Biochemist: The target is endoribonuclease L-PSP from Alphaproteobacteria: MSPASKSKQVIGGANIEGLPISLAVKFGDLVFVSGTVAFDDEDRIVTGGIGAETLQTFRNIEKVLASAGCSLADILKVNVILSDSGDFDQFNAVYKTLFPKNPPARVTMAARLTIDARIEVDVVAGIGAGG
The starting binder is a nanobody: QVQLQESGGGLVQAGGSLRLSCAASGTTYSLLYMGWYRQAPGKERELVAGILNDGSTTYADSVKSRFTISRDNAKNTVYLQMNSLKPEDTAVYYCAAVRRSDIDIAYWGQGTQVTVSS

Predicted structure:
Amino acid sequence: MSPASKSKQVIGGANIEGLPISLAVKFGDLVFVSGTVAFDDEDRIVTGGIGAETLQTFRNIEKVLASAGCSLADILKVNVILSDSGDFDQFNAVYKTLFPKNPPARVTMAARLTIDARIEVDVVAGIGAGG
Amino acid sequence: QVQLQESGGGLVQAGGSLRLSCAASGTTYSLLYMGWYRQAPGKERELVAGILNDGSTTYADSVKSRFTISRDNAKNTVYLQMNSLKPEDTAVYYCAAVRRSDIDIAYWGQGTQVTVSS
């Protein structure tokens, strides 16, 4: 049995020198997930507007969290960037369905994204935080 | 799946220039990351330069100011402009790429030889 790690653990990198980002980083029981958008399995942003993009973005985040032994219920902090602040009400309606109990801390802002998407999300999760 | 094809290598005299290209196929979207690596005989493969789809770049110290990486996202093509070439730049140069959807996998080209004569 090894003691708990005190060093950063990269999750979801090709382990290739020069790639300046990781899919996620684990430190102790904390998992930090990089900005995620609504790519499908063919690397296309899903159609259907902000509601569909919100759902797909969190499905993509859920896959990353699962590789670290977490689920959406373990999320502690959500950072949301909308490309259009007019999407807030529709985004929020869908978002509420994803966190029906003990919602995480959240910030929501509007900004132009570096990719043609309506939403980008990053999260911090704690292994076992959702009980 | 993702296939990488390098071109532009060859023999050049010290002080000369070469431009490498690497075209990716097998994907419809811009790759997250593309990079150039090199391996000289008896040495381990090393980073030369890398570039993200947002244009952020990384360079090995040994090539800074002499080499410039760039990419054309619409063509999924990465370029390496190599100026002021030195004999120690002699190596096989490999293109590598990473897709966002399977970031755990690096795709590699077959390599192109660059030989710098003194």
Numbering each chain sequentially, with no antibody scheme, how does it sit?

Structural biologist: Every complex here is a model, and every binding outcome a prediction drawn from it. The nanobody mostly meets loops. In CDR1, Y29 lies against target F39, D43 and R44, while L32 and Y33 cover target G18 to I21. CDR2's L52 touches target P20, and the framework meets target I16 to G18. CDR3 reaches from target F39 and D43 across to target G12 to A14.

Biochemist: What does I105K do in CDR3?

Structural biologist: I105 only grazes target A14. With lysine, predicted affinity rises, and this mutant becomes the parent sequence. K105 is just as peripheral, while binder L32 gains target L19 and binder Y33 loses target P20. These contacts don't explain the gain.

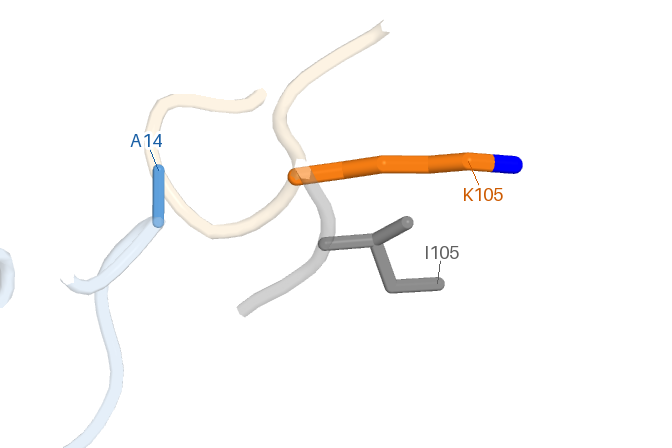
I105K beside target A14, with the old side chain gray, the new one orange and target residues blue. Throughout, dashed lines are the polar contacts of just the one model drawn; the description keeps to bonds found in a majority of the models.

Biochemist: And Y33F/I103T?

Structural biologist: Y33 rests on target G18 and L19. I103, in CDR3, touches target S22 and L23 and shares a backbone hydrogen bond with target A14. The mutant scores far below the parent sequence and has no reliable pose. Either mutation could be responsible.

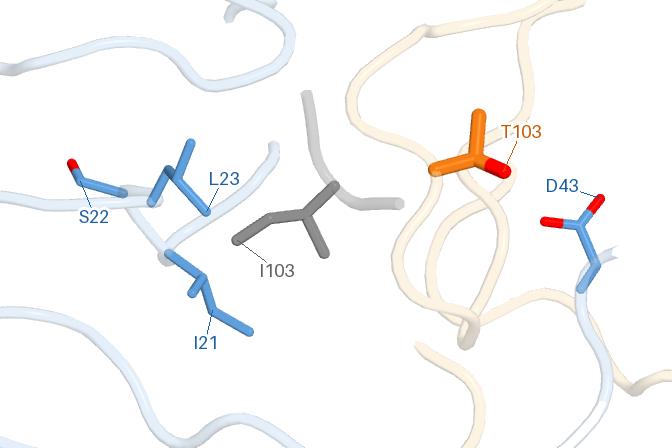
I103T overlaid on the earlier pose, with target I21, S22, L23 and D43.

Biochemist: What about I103T alone?

Structural biologist: Replacing just the isoleucine against target S22 and L23 is predicted to weaken binding greatly. Again no dependable complex emerges. Threonine is probably too small and polar for this greasy patch.

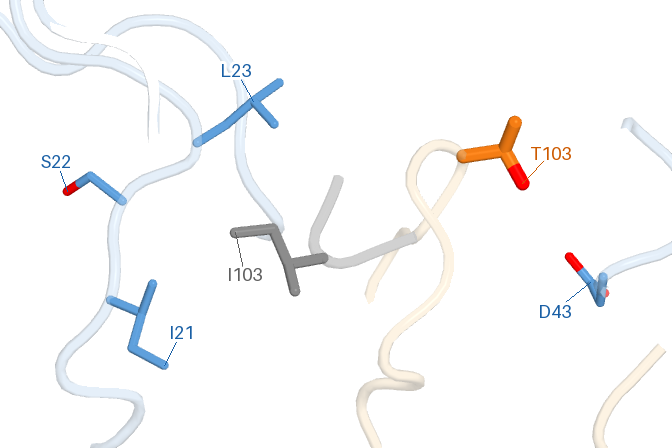
I103T placed on the earlier pose, near target I21, S22 and L23.

Biochemist: Next door, D104W?

Structural biologist: D104 hydrogen-bonds to the backbone of target G13 and touches target L23. Predicted affinity falls. Tryptophan keeps the packing but loses that bond, which may outweigh a new one from binder T27 to target D43.

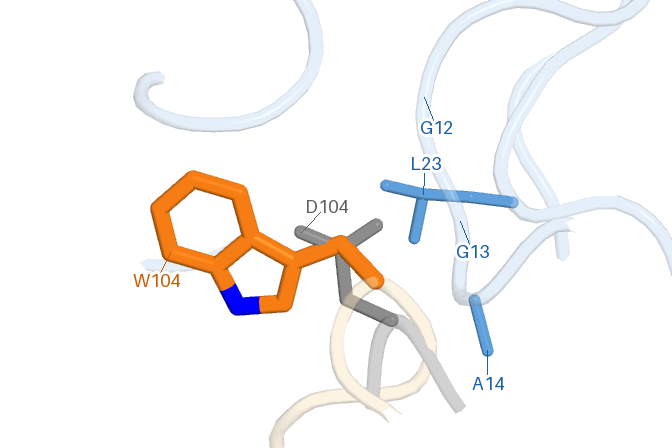
D104W with target G12, G13, A14 and L23.

Biochemist: How does S101L fare?

Structural biologist: This CDR3 serine touches target F39 and hydrogen-bonds to target D43. The mutant is expected to be a weaker binder. Leucine reaches target F39 and N60 but has no hydroxyl to offer the carboxylate, a likely cost. Binder L32 also loses its packing, and binder D104 its hydrogen bond.

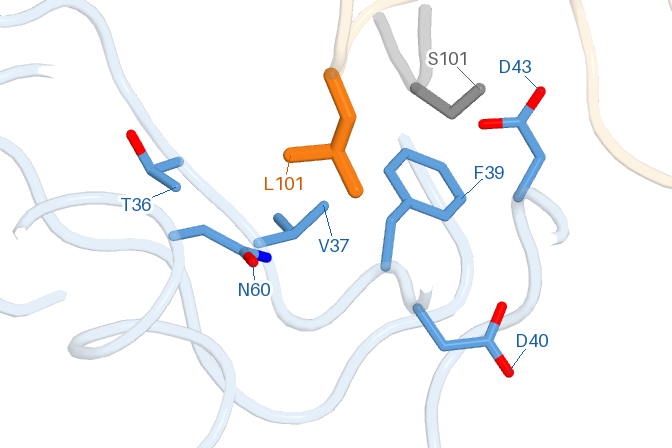
S101L among target F39, D43 and N60.

Biochemist: And R100P?

Structural biologist: R100, also in CDR3, lies against target I115 and forms a salt bridge with target E120. Predicted affinity falls steeply, and the binder can't be placed with confidence. Proline removes the charge and may also distort the loop.

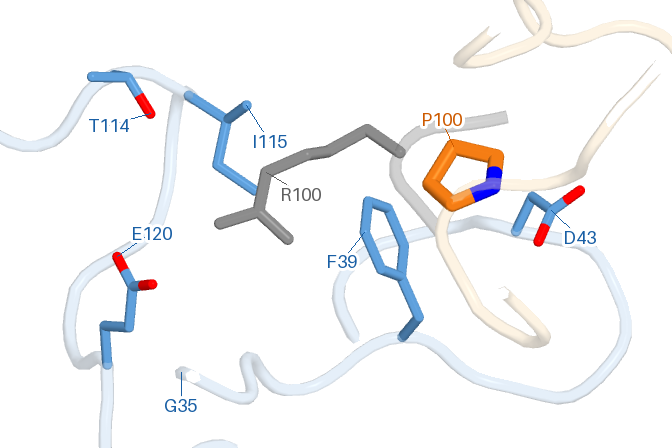
R100P with target F39, I115 and E120.

Biochemist: Over in CDR1, T28V?

Structural biologist: T28 has no consistent partner on the target. The mutation is predicted to strengthen binding and joins I105K in the parent sequence. Valine merely brushes target D43, but the backbones of binder Y29 and S30 now hydrogen-bond to that aspartate, which loses its salt bridge with binder R99. S30 also meets target F39. The benefit seems indirect, perhaps from how the loop settles.

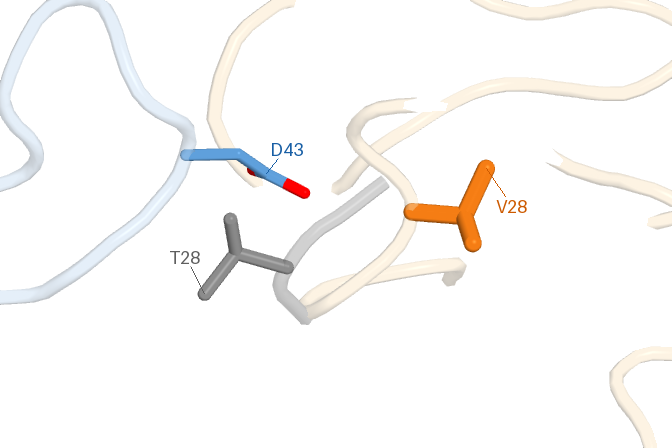
T28V near target D43, with the old binder overlaid on the new pose.

Biochemist: What does I103T do in this background?

Structural biologist: Here I103 sits against target I21 and L23, still bonded to target A14. The mutant scores far below the parent sequence. Threonine keeps that backbone bond and adds a hydrogen bond to target G12, but the hydrophobic packing goes, as do CDR1's bonds to target D43. An extra polar contact apparently can't replace the nonpolar ones.

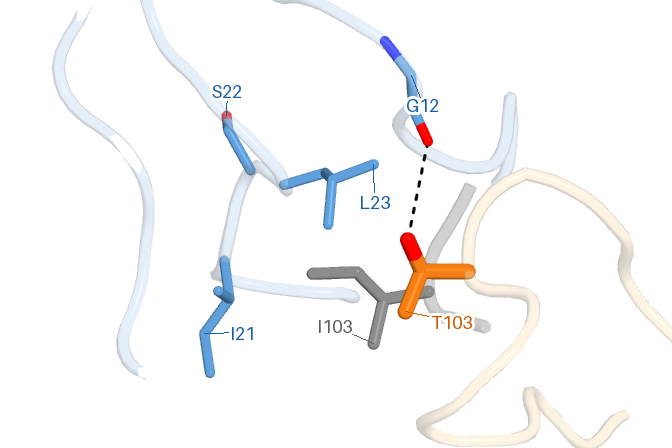
I103T with target G12, I21, S22 and L23.

Biochemist: And Y33F/D102M?

Structural biologist: Y33 covers target G18 and L19, while D102 in CDR3 makes no lasting contact. Predicted affinity falls. F33 adds target I16 and M102 reaches target N60, but binder Y29 loses target D43 and binder S30 loses target F39. Those losses may outweigh the new packing, though neither mutation can be singled out.

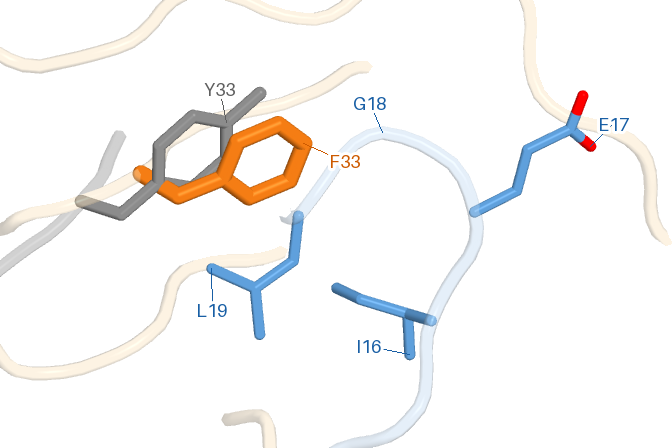
Y33F against target I16, E17, G18 and L19.

Biochemist: What about Y33F/I103T with V28 present?

Structural biologist: Y33 has those same partners, and I103 meets target A14, I21 and L23. This is expected to be a much weaker binder, with no reliable pose. I103T alone is already very costly, so the part Y33F plays is unclear.

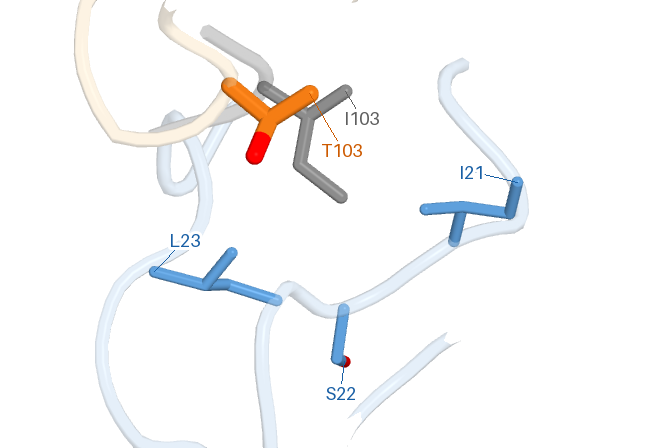
I103T superimposed on the earlier pose, beside target I21, S22 and L23.

Biochemist: How about Y29K/R100L?

Structural biologist: Y29 lies on target D43 and R44, its backbone bonded to the former. R100 touches target F39 and pairs with target E120. The mutant scores below the parent sequence. K29 only skims the tyrosine's partners, and L100 contacts target F39 and I115 without a salt bridge. Either loss could matter.

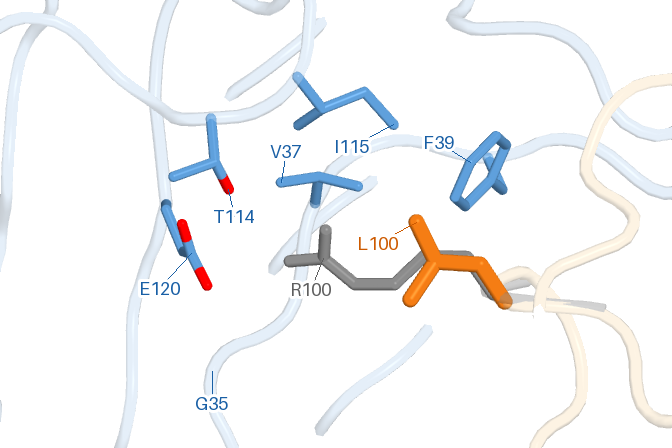
R100L with target F39, I115 and E120.

Biochemist: In CDR2, L52N?

Structural biologist: L52 leans on target P20. Predicted affinity falls sharply. Asparagine still touches the proline, but a polar amide probably suits that nonpolar ring poorly. Target D43 also trades its CDR1 backbone bonds for binder R99.

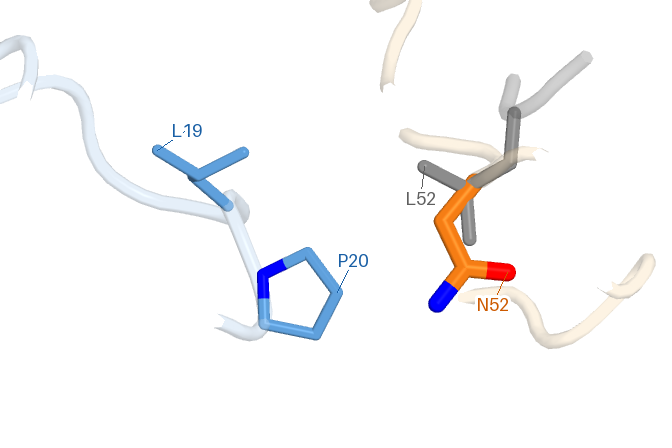
L52N beside target L19 and P20.

Biochemist: And L32V?

Structural biologist: L32 makes only glancing contact with target L19. The mutation is predicted to weaken binding greatly. Valine brushes target I21 instead, and target D43 again swaps the CDR1 backbone for binder R99. A short, beta-branched residue may unsettle CDR1.

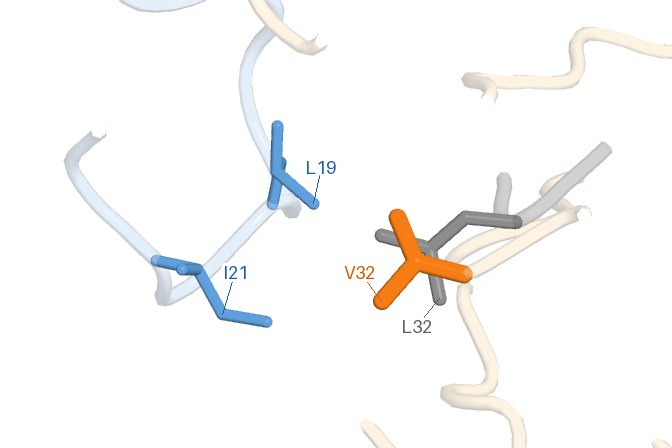
L32V with target L19 and I21.

Biochemist: What happens with Y33A?

Structural biologist: That removes the ring covering target G18 and L19. The mutant scores far below the parent sequence and finds no convincing pose. A methyl group presumably can't cover this stretch of loop.

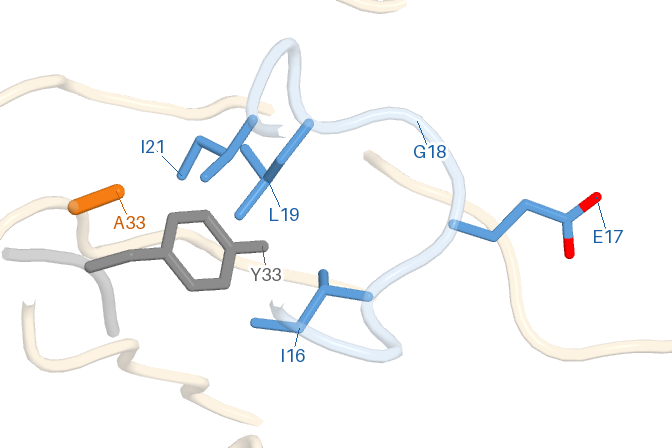
Y33A near target I16, G18 and L19.

Biochemist: And L32Y/D104A?

Structural biologist: L32 grazes target L19, and D104 now rests against target G12, G13 and L23. Predicted affinity rises, and both mutations enter the parent sequence. Y32 settles against target L19, while A104 touches its surroundings only lightly. Binder Y33 and A106 gain target I16, and binder R100 gains target I115. The ring may fill space better, or alanine may let CDR3 fit closer, but their effects can't be separated.

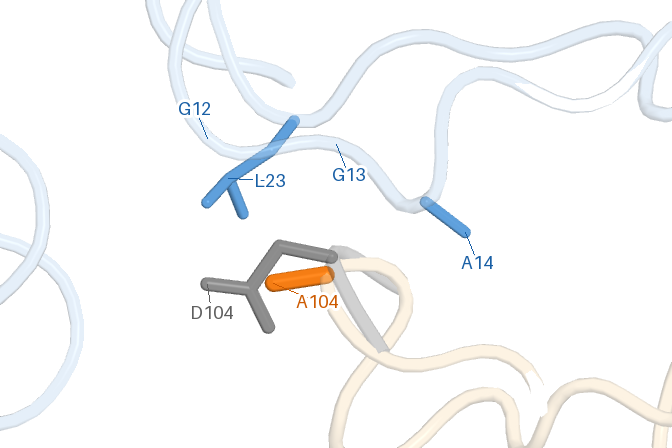
D104A with target G12, G13, A14 and L23.

Biochemist: What about Y29F/S101D?

Structural biologist: Both old residues touch target F39 and hydrogen-bond to target D43, Y29 through its backbone. Y29 also meets target R44. The mutant is expected to be a far weaker binder, and its placement is uncertain. Repulsion between D101 and target D43 is plausible, though Y29F may contribute.

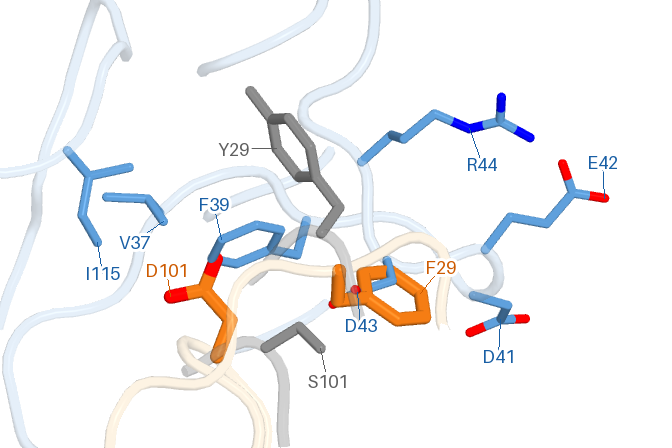
Y29F/S101D overlaid on the earlier pose, with target F39, D43 and R44.

Biochemist: And S30D?

Structural biologist: S30 touches target F39 and bonds to target D43 through both backbone and side chain. Predicted affinity falls a long way. D30 holds no stable contact, binder Y29 loses target F39 and D43, and binder Q1 and R99 engage that aspartate instead. Like charges probably push CDR1 away.

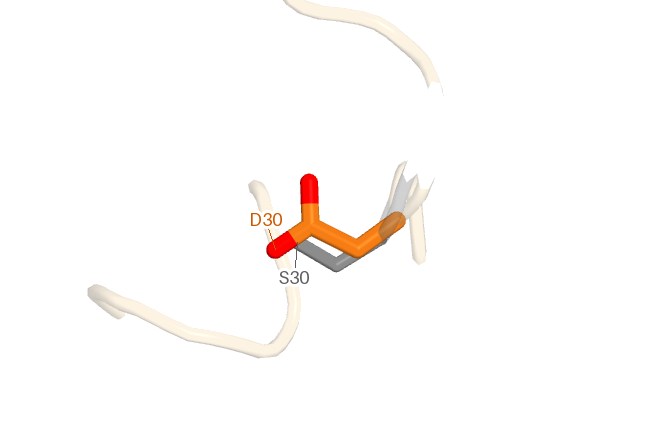
S30D, with the old binder overlaid on the new pose.

Biochemist: Which design comes out best overall?

Structural biologist: T28V/L32Y/D104A/I105K, which has a confidently modelled interface and scores far above the start: QVQLQESGGGLVQAGGSLRLSCAASGTVYSLYYMGWYRQAPGKERELVAGILNDGSTTYADSVKSRFTISRDNAKNTVYLQMNSLKPEDTAVYYCAAVRRSDIAKAYWGQGTQVTVSS

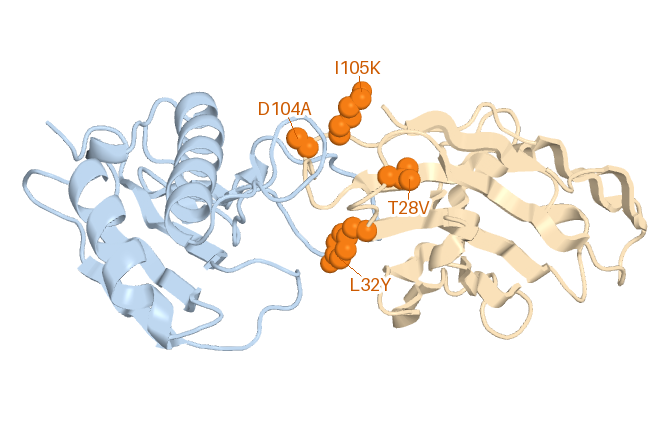
The final complex, target pale blue and binder pale orange, with side chains changed from the start as orange spheres.

Biochemist: So what does this target want from a binder?

Structural biologist: The predictions favor hydrophobic cover for target I16 to L23: isoleucine at binder position 103, leucine at 52 and tyrosine at 33, plus tyrosine at 32 together with alanine at 104. Around target F39 and D43, they favor small, neutral hydrogen-bond donors, binder S30 and S101, with binder Y29 alongside. Binder R100 supplies a positive charge for target E120. At the binder's periphery, V28 and K105 help despite little direct contact.

They disfavor polar replacements at binder 52 or 103, smaller residues at 32 or 33, proline at 100, bulk at 101 or 104, and new acidic side chains facing target D43. Added contacts alone are a poor guide, since several mutants gain some while losing CDR1's bonds to that aspartate and are predicted to bind more weakly.